How does an antibody grip a surface where acidic and basic side chains lie close together, so that a charge attracted by one may be repelled by its neighbor? This site, on a helix-turn-helix DNA binding domain protein, poses that problem across loops, strands and helices.

Target sequence: MSETQWRLRDVDNRGPDGEPHEVTGAPKDLIAYLDGPVRRDLIGAQGAELLTQLIAACNDGDMATARTVGPKLSIYTEEVAP

Starting antibody Fv: VH: DVQLQESGPSLVKPSQTLSLTCSVTGDSISFGEQSWIRKFPGNRLEYMGYVNSKEYTNYNPSLKSRISITRDTSKNQYYLDLNSVTTEDTATYYCANGNLEYWGQGTLVTVSA VL: DIVLTQSPATLSVTPGNSVSLSCRASQSVSDYLHWYQQKSHESPRLLIKYADERESGIPSRFRGRGRGTRFRLSINSVETEDFGMYFCQQDKRLPKTFGGGTKLEIK

The predicted pose of the binder on its target:
């Protein structure tokens, strides 16, 4: 089976040139980023809950939920053509 | 639904500080970039700057020593201060969030002696 | 700063006809190029994000395309409510910048 790639854009995490951080890969690669130290520093119960929902959507391959929940954290996801 | 509303004076004298408030309902300003944009006479848009979830700011270099953007998450509001204004700062000022997805209605600020 | 140059400055069209608006970036912005509509006495309205993704509620007659330095916004079968200003905006690099706009007006 060809693997569908996902892209995550984190507009709340910019590099030195102001570029939003991107991750492209399988949903597990997005989860590795989301569950990593950059995003695990969110403050408050609302942030942690939204992040958990986004990680679950990635784990389930549920792009529709990811596209609904992610923007509340300034995270934008999409499928990338193979 | 997300709504943003600018408030503040419509007339400011030269050399004074222009201070505006953006009040947000329907979403939290705890995440993302909270932005100010202005539109000059003649339809030119200028991105002024943002404050983000970690209190980092980024200001347009054209404004850097005159601009301050701050926020109060407990009130779900953020603020623009623009110091030492001149008539060239006359514009319609907008607040926006959600990576410029949601905009306020805009407020015309005139700088005049 | 990344300069966005929009052309034409003014585009006159009869309703029912199709148009294409141009936005050129002074350096690559990848697909970090967004399109806004602003009608008289209104705030800008996001139409297209990331070059080709329509915002929720935007009619399918609006279509974006492009990558890198050259972008276009197409409006198929222009309707009377479409007249107004159109701006492109990039956020690949800070500061975020806008194009000078294209005025779409009735012929």
């Amino acid at each position: 089976m060809s693997e569908t790639q996902w892209r995550l854009r984190d507009v709340d995490n910019r590099g030195p040139d102001g570029e939003p951080h991107e991750v492209t890969g399988a949903p597990k690669d997005l989860i590795a980023y989301l569950d990593g130290p950059v995003r695990r520093d969110l403050i408050g119960a609302q942030g942690a809950e939204l992040l958990t929902q986004l990680i679950a959507a990635c784990n389930d391959g549920d792009m529709a939920t990811a596209r609904t929940v992610g923007p509340k954290l300034s995270i934008y996801t999409e499928e990338v053509a193979p | 639904d997300v709504q943003l509303q600018e408030s503040g004076p419509s007339l400011v004298k030269p050399s004074q500080t222009l201070s505006l408030t953006c009040s947000v309902t329907g979403d939290s300003i705890s995440f993302g970039e909270q932005s100010w944009i202005r539109k000059f006479p003649g339809n030119r848009l200028e991105y002024m700057g943002y404050v983000n979830s970690k209190e980092y700011t980024n200001y347009n270099p054209s404004l850097k020593s005159r601009i301050s953007i701050t926020r109060d998450t407990s009130k779900n509001q953020y603020y623009l201060d623009l110091n030492s204004v001149t008539t060239e700062d006359t514009a319609t000022y907008y607040c926006a969030n959600g990576n410029l997805e949601y905009w306020g209605q805009g407020t015309l600020v005139t700088v005049s002696a | 700063d990344i300069v966005l140059t929009q052309s034409p400055a003014t585009l006159s069209v009869t309703p029912g006809n199709s148009v294409s608006l141009s936005c050129r970036a002074s350096q690559s912005v990848s697909d970090y190029l967004h399109w806004y509509q602003q009608k008289s006495h209104e705030s800008p309205r996001l139409l297209i994000k990331y070059a080709d993704e329509r915002e929720s509620g935007i009619p399918s007659r609006f279509r974006g395309r492009g990558r890198g330095t050259r972008f276009r916004l197409s409006i198929n079968s222009v309707e009377t409510e479409d007249f107004g200003m159109y701006f492109c905006q990039q956020d690949k690099r800070l500061p975020k910048t806008f194009g000078g706009g294209t005025k779409l007006e009735i012929k």

Binder residues carry H: or L: for the heavy or light chain, target residues have no prefix, and numbering runs sequentially along each chain. All structures and outcomes here are computed predictions, untested by experiment. Each variant is made from, and compared with, the best design so far, called the template.

H:K54I with L:D31F is strongly disfavored by the calculation. In the template, H:Lys54 forms a salt bridge with Asp41, and L:Asp31 pairs with Arg7 and Arg9. Hydrophobic replacements cannot keep these bonds, a plausible cause, though the variant has no reliable pose to inspect.

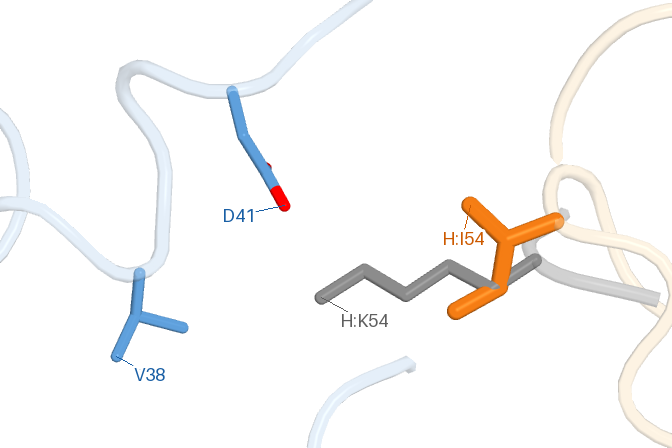
H:K54I near Val38 and Asp41, overlaid on the template's pose, with the old side chain gray, the new one orange and target residues blue. In every panel, a dashed line is a polar contact in that particular model; the discussion ignores those that don't recur across predictions.

With H:G32A, L:Y32H and L:D91P, predicted affinity decreases sharply, and the binding mode is uncertain. H:Gly32 and L:Asp91 only graze the target, but L:Tyr32 lies against Arg9, Pro20 and Glu22, hydrogen bonding to the glutamate. Histidine may fall short, and proline may distort its loop.

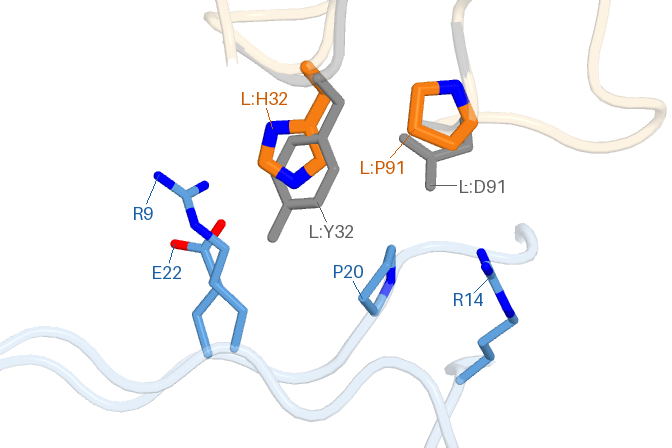
L:Y32H and L:D91P on the template's pose, with Arg9, Arg14, Pro20 and Glu22.

Combining H:F31Y, L:Y50I and L:D91S is predicted to impair binding severely. No trustworthy complex emerges. The mutations add a hydroxyl to the ring resting on Gly47 and Leu73, remove the ring against Arg9, and delete a charge near Arg14; any could be responsible.

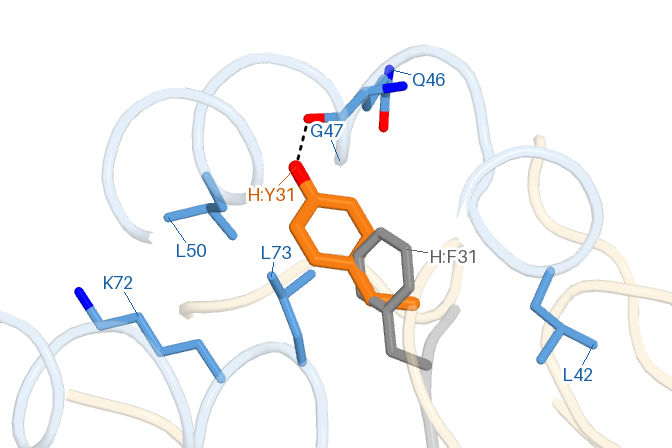
H:F31Y beside Gly47, Leu50 and Leu73.

H:G32T plus L:L94A is expected to hurt greatly. Threonine adds bulk near Asp12 and Ser74, while alanine probably gives up the leucine's packing on Arg14 and Gly18. The variant's own contacts are unresolved.

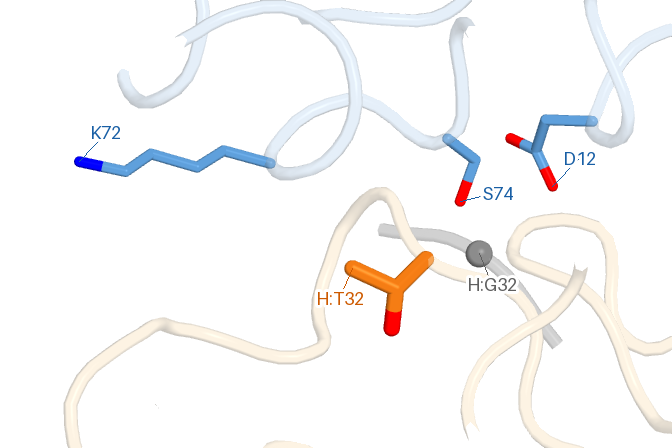
H:G32T with Asp12, Lys72 and Ser74.

The calculation strongly disfavors H:G32N with L:D31W and cannot place the antibody confidently. Tryptophan removes the acid serving Arg7 and Arg9, and asparagine may crowd the glycine's position.

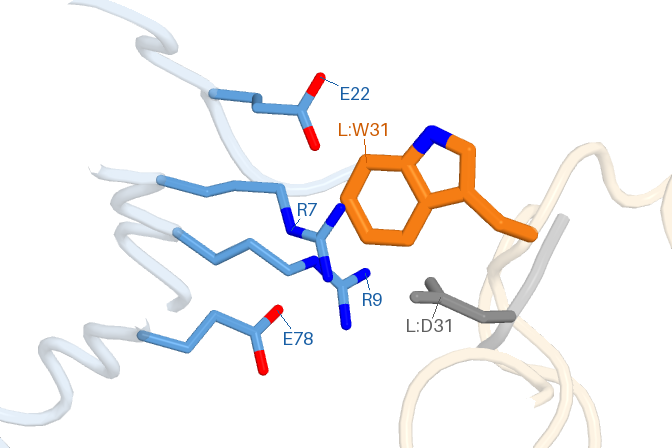
L:D31W among Arg7, Arg9, Glu22 and Glu78.

For H:F31L with L:L94V, predicted affinity decreases steeply, with no dependable pose. Both mutations keep hydrophobic character but shrink a packing side chain, against Gly47 and Leu73 in one case and Arg14 and Gly18 in the other. Shape may therefore matter as well as hydrophobicity.

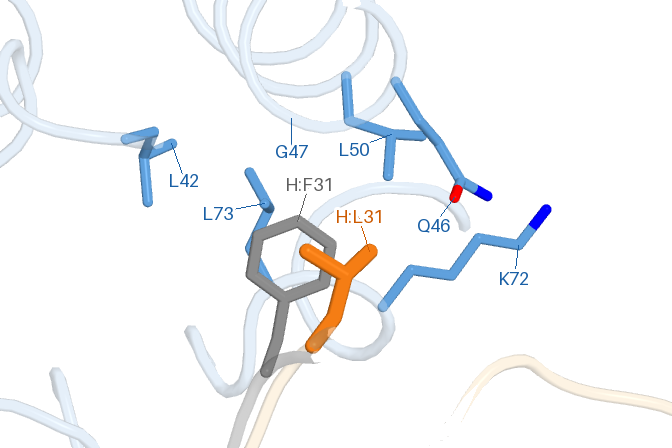
H:F31L on the template's pose, near Gly47, Leu50 and Leu73.

Pairing H:F31L with L:K92A is also predicted to impair binding greatly, leaving the complex ill defined. Alanine cannot reproduce the salt bridge from L:Lys92 to Glu19. The recurrence of H:F31L casts suspicion on it, but it is never tested alone.

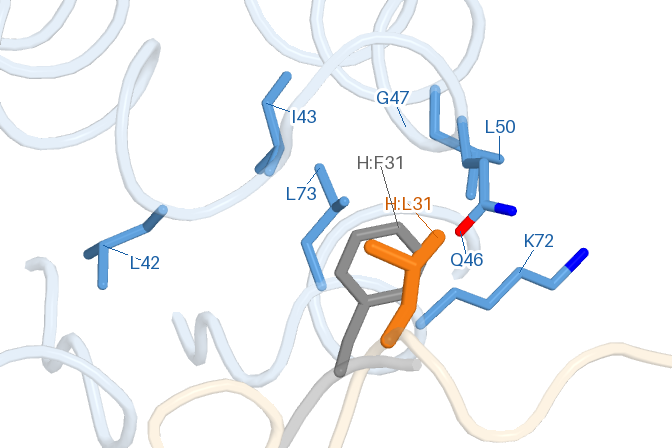
H:F31L with Gln46, Gly47, Leu50 and Leu73.

L:D91E with L:K96H is heavily disfavored by the calculation. The longer acid reaches Arg14 to form a salt bridge, histidine replaces a like charge near that arginine, and H:Tyr50 gains packing there. However, H:Lys54 loses its salt bridge to Asp41, L:Arg93 its bridge to Glu19, and L:Leu94 its packing on Arg14. The local gain seems outweighed by losses elsewhere.

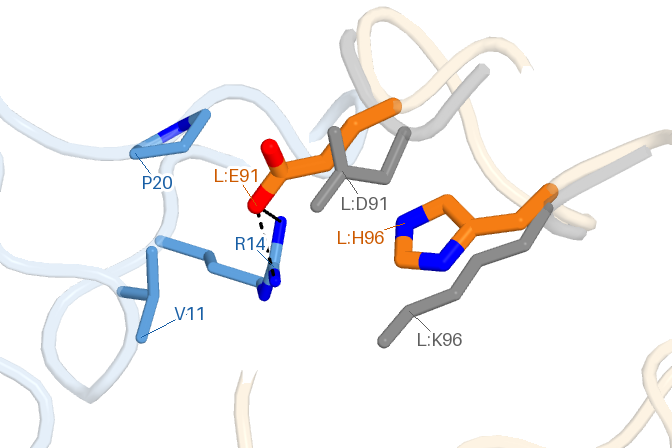
L:D91E and L:K96H with Val11, Arg14 and Pro20.

L:D31Q with L:D91S is expected to hurt badly, and no convincing pose is found. Both residues stay polar but lose their charge, the first beside Arg7 and Arg9, the second near Arg14. Hydrogen bonding alone may not satisfy this arginine-rich surface.

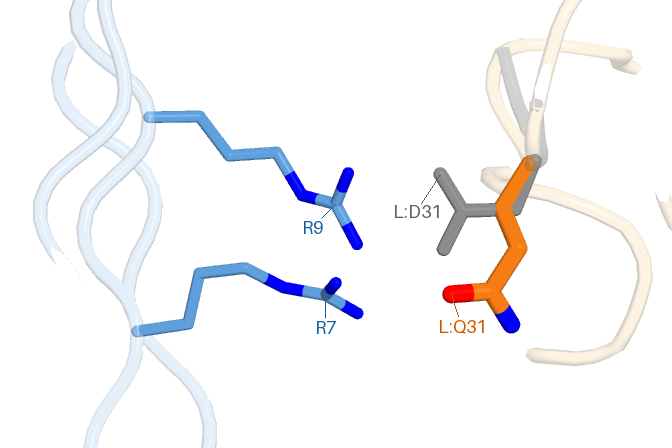
L:D31Q on the template's pose, with Arg7 and Arg9.

H:Y50L and L:Y32L bring a large decrease in predicted affinity, with the antibody's placement in doubt. H:Tyr50 only brushes Arg14, so the likelier cost is losing the ring and hydroxyl with which L:Tyr32 engages Arg9, Pro20 and Glu22.

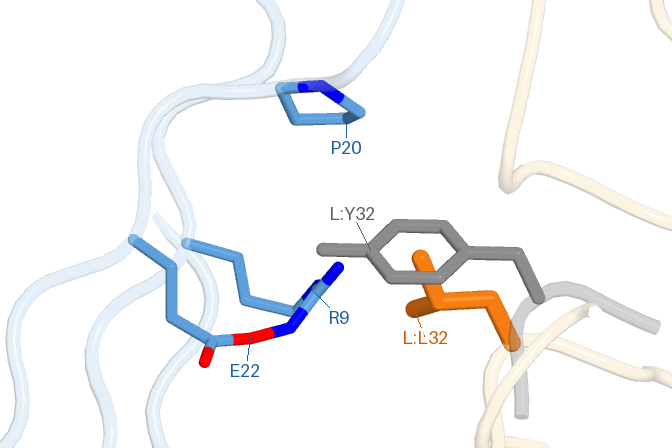
L:Y32L beside Arg9, Pro20 and Glu22.

Together, L:Y32R, L:D91N and L:K96L are predicted to impair binding severely. Leucine removes a positive charge near Arg14, but the new arginine puts one by Arg9 in place of the tyrosine ring, and asparagine removes an acid. Without a settled pose, these effects remain conjecture.

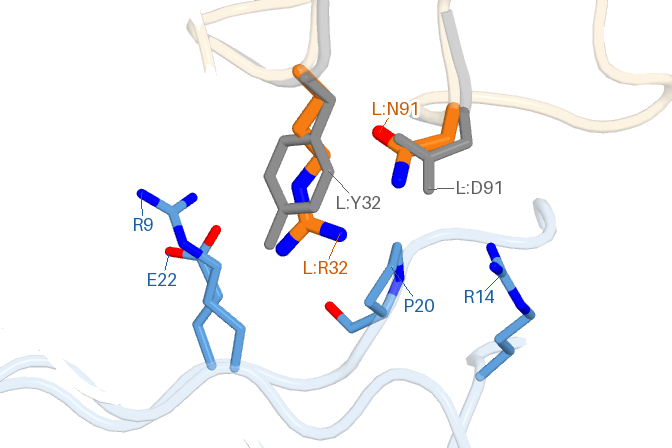
L:Y32R and L:D91N on the template's pose, with Arg9, Arg14, Pro20 and Glu22.

The combination L:R93K, L:L94W and L:K96L is favored by the calculation and becomes the template. L:Lys93 keeps the salt bridge to Glu19 but not Asp17, L:Trp94 lies against Gly18, and L:Leu96 makes no persistent contact. Glycine leaves backbone exposed for a flat ring to cover, and removing L:Lys96 should relieve repulsion with Arg14. Either could explain the gain.

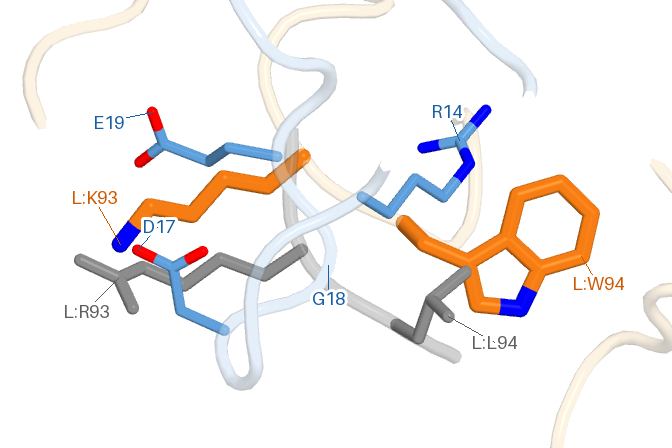
L:R93K and L:L94W with Arg14, Asp17, Gly18 and Glu19.

H:E33G with H:N52P is expected to hurt greatly and yields no credible pose. H:Glu33, initially paired with Arg14, hydrogen bonds to Ser74 and Tyr76 in this template, while H:Asn52 bonds to Asp12. Neither glycine nor proline has a side chain able to take over.

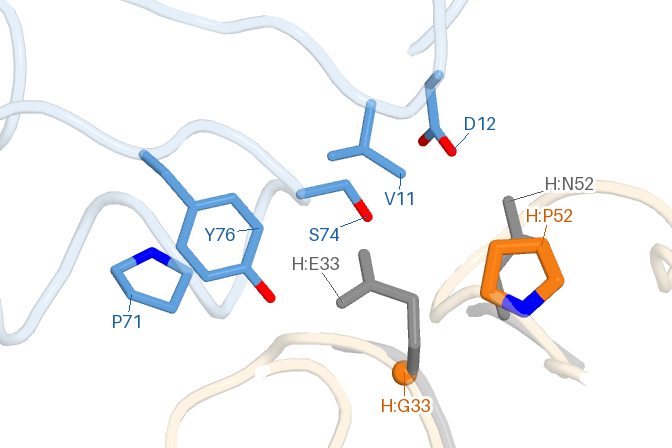
H:E33G and H:N52P on the template's pose, near Asp12, Ser74 and Tyr76.

Under H:F31Y, H:G32I and L:D31W, predicted affinity decreases drastically, and the pose is indeterminate. In the template, H:Phe31 nestles against Gln46, Leu50 and Lys72, and H:Gly32 makes a backbone hydrogen bond with Lys72. Isoleucine could obstruct that close approach, and tryptophan forfeits the salt bridge to Arg7.

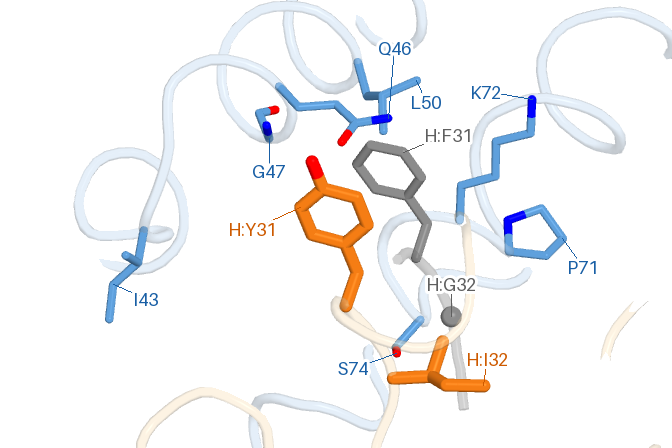
H:F31Y and H:G32I near Gln46, Leu50 and Lys72.

H:K54R, H:N58Y and L:E53K are predicted to improve binding and are carried forward. H:Tyr58 packs on Arg14, which asparagine hardly reached, and H:Tyr50 gains a hydrogen bond to the Val11 backbone. L:Lys53 gives up a salt bridge with Arg67 but turns a like-charge encounter with Glu78 into packing. These gains apparently outweigh H:Arg54 losing the bond to the Asp41 backbone and L:Lys92 losing its packing on Glu19.

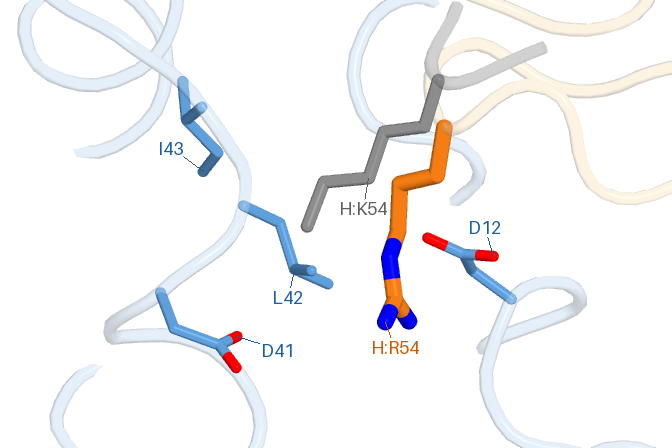
H:K54R with Asp12, Asp41, Leu42 and Ile43.

H:E33Q with L:K93R leaves predicted affinity essentially unchanged, so the template stays. Glutamine keeps the bonds to Ser74 and Tyr76 and adds one to the Pro71 backbone, while arginine spreads over Asp17, Gly18 and Glu19, bridging to the last. But H:Tyr50 and H:Tyr58 lose their hydrogen bond and packing with Arg14, perhaps cancelling the benefit.

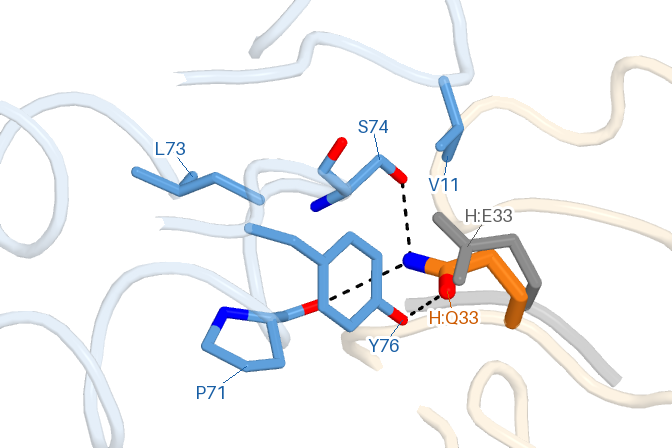
H:E33Q near Pro71, Ser74 and Tyr76.

With H:R54K and L:K93R, predicted affinity increases, giving a new template. Both restore starting residues. H:Lys54 regains the Asp41 backbone bond and packs on Asp41 and Ile43, while L:Arg93 forms salt bridges with Asp17 and Glu19, as suits its broad guanidinium group. H:Phe31 and H:Glu33 also gain packing. The earlier improvements thus probably came from the mutations accompanying L:R93K and H:K54R.

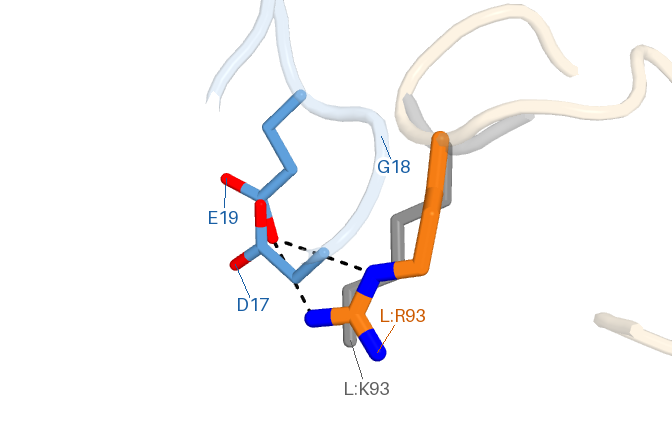
L:K93R with Asp17, Gly18 and Glu19.

H:E33Q plus H:E55G is disfavored by the calculation and is not kept. Glutamine again bonds to Pro71, Ser74 and Tyr76, and removes a like charge near Asp12, but no longer packs on Val11 or Tyr76. H:Tyr50 again loses its bond to Arg14, and packing on Gly47 and Asp41 is lost too. Position 55 has no lasting contact either way, so any effect of glycine is presumably indirect.

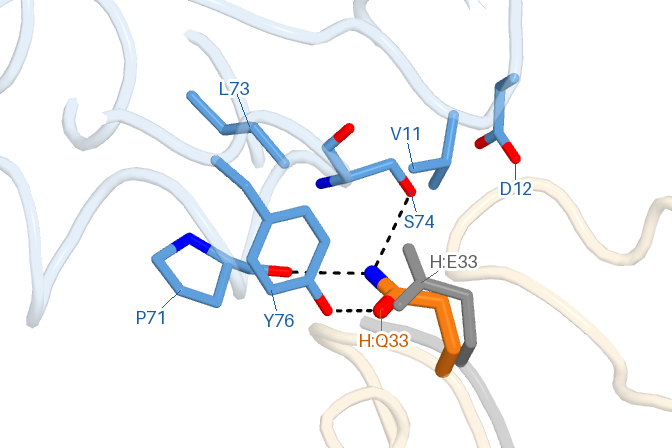
H:E33Q with Val11, Asp12, Pro71, Ser74 and Tyr76.

The best design is therefore the template reached with H:R54K and L:K93R. It differs from the start by H:N58Y, L:E53K, L:L94W and L:K96L, has a confidently modelled interface, and is predicted to bind far better.

Final sequence: VH: DVQLQESGPSLVKPSQTLSLTCSVTGDSISFGEQSWIRKFPGNRLEYMGYVNSKEYTYYNPSLKSRISITRDTSKNQYYLDLNSVTTEDTATYYCANGNLEYWGQGTLVTVSA VL: DIVLTQSPATLSVTPGNSVSLSCRASQSVSDYLHWYQQKSHESPRLLIKYADKRESGIPSRFRGRGRGTRFRLSINSVETEDFGMYFCQQDKRWPLTFGGGTKLEIK

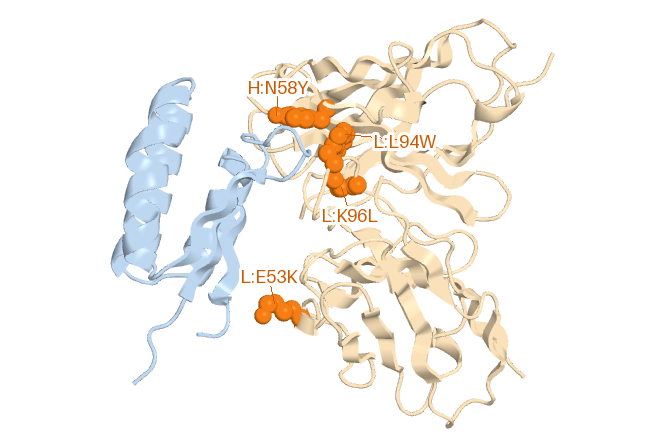
The final complex, with the target pale blue, the binder pale orange and side chains that differ from the start as orange spheres.

The predictions favor aromatic rings against this target's arginines and exposed backbone: H:Tyr50 and H:Tyr58 at Arg14, L:Trp94 at Arg14 and Gly18, and L:Tyr32 at Arg7, Arg9 and Glu22. H:Phe31 covers the helical patch around Gly47 and Leu50, with H:Gly32 bonding to the Lys72 backbone.

They also favor charges matched locally: aspartates at L:31 and L:91 for Arg7 and Arg9, L:Lys92 and L:Arg93 for the acidic loop at Asp17 and Glu19, and lysines at L:53 and H:54 near Glu78 and Asp41. H:Glu33 supplies hydrogen bonds to Ser74 and Tyr76, and H:Asn52 to Asp12.

The calculations argue against shrinking the aromatic contacts, enlarging H:Gly32, neutralizing the acids that face arginines, or keeping a positive charge at L:96 beside Arg14. Because every variant changes several residues, these preferences are inferences from combinations rather than isolated effects.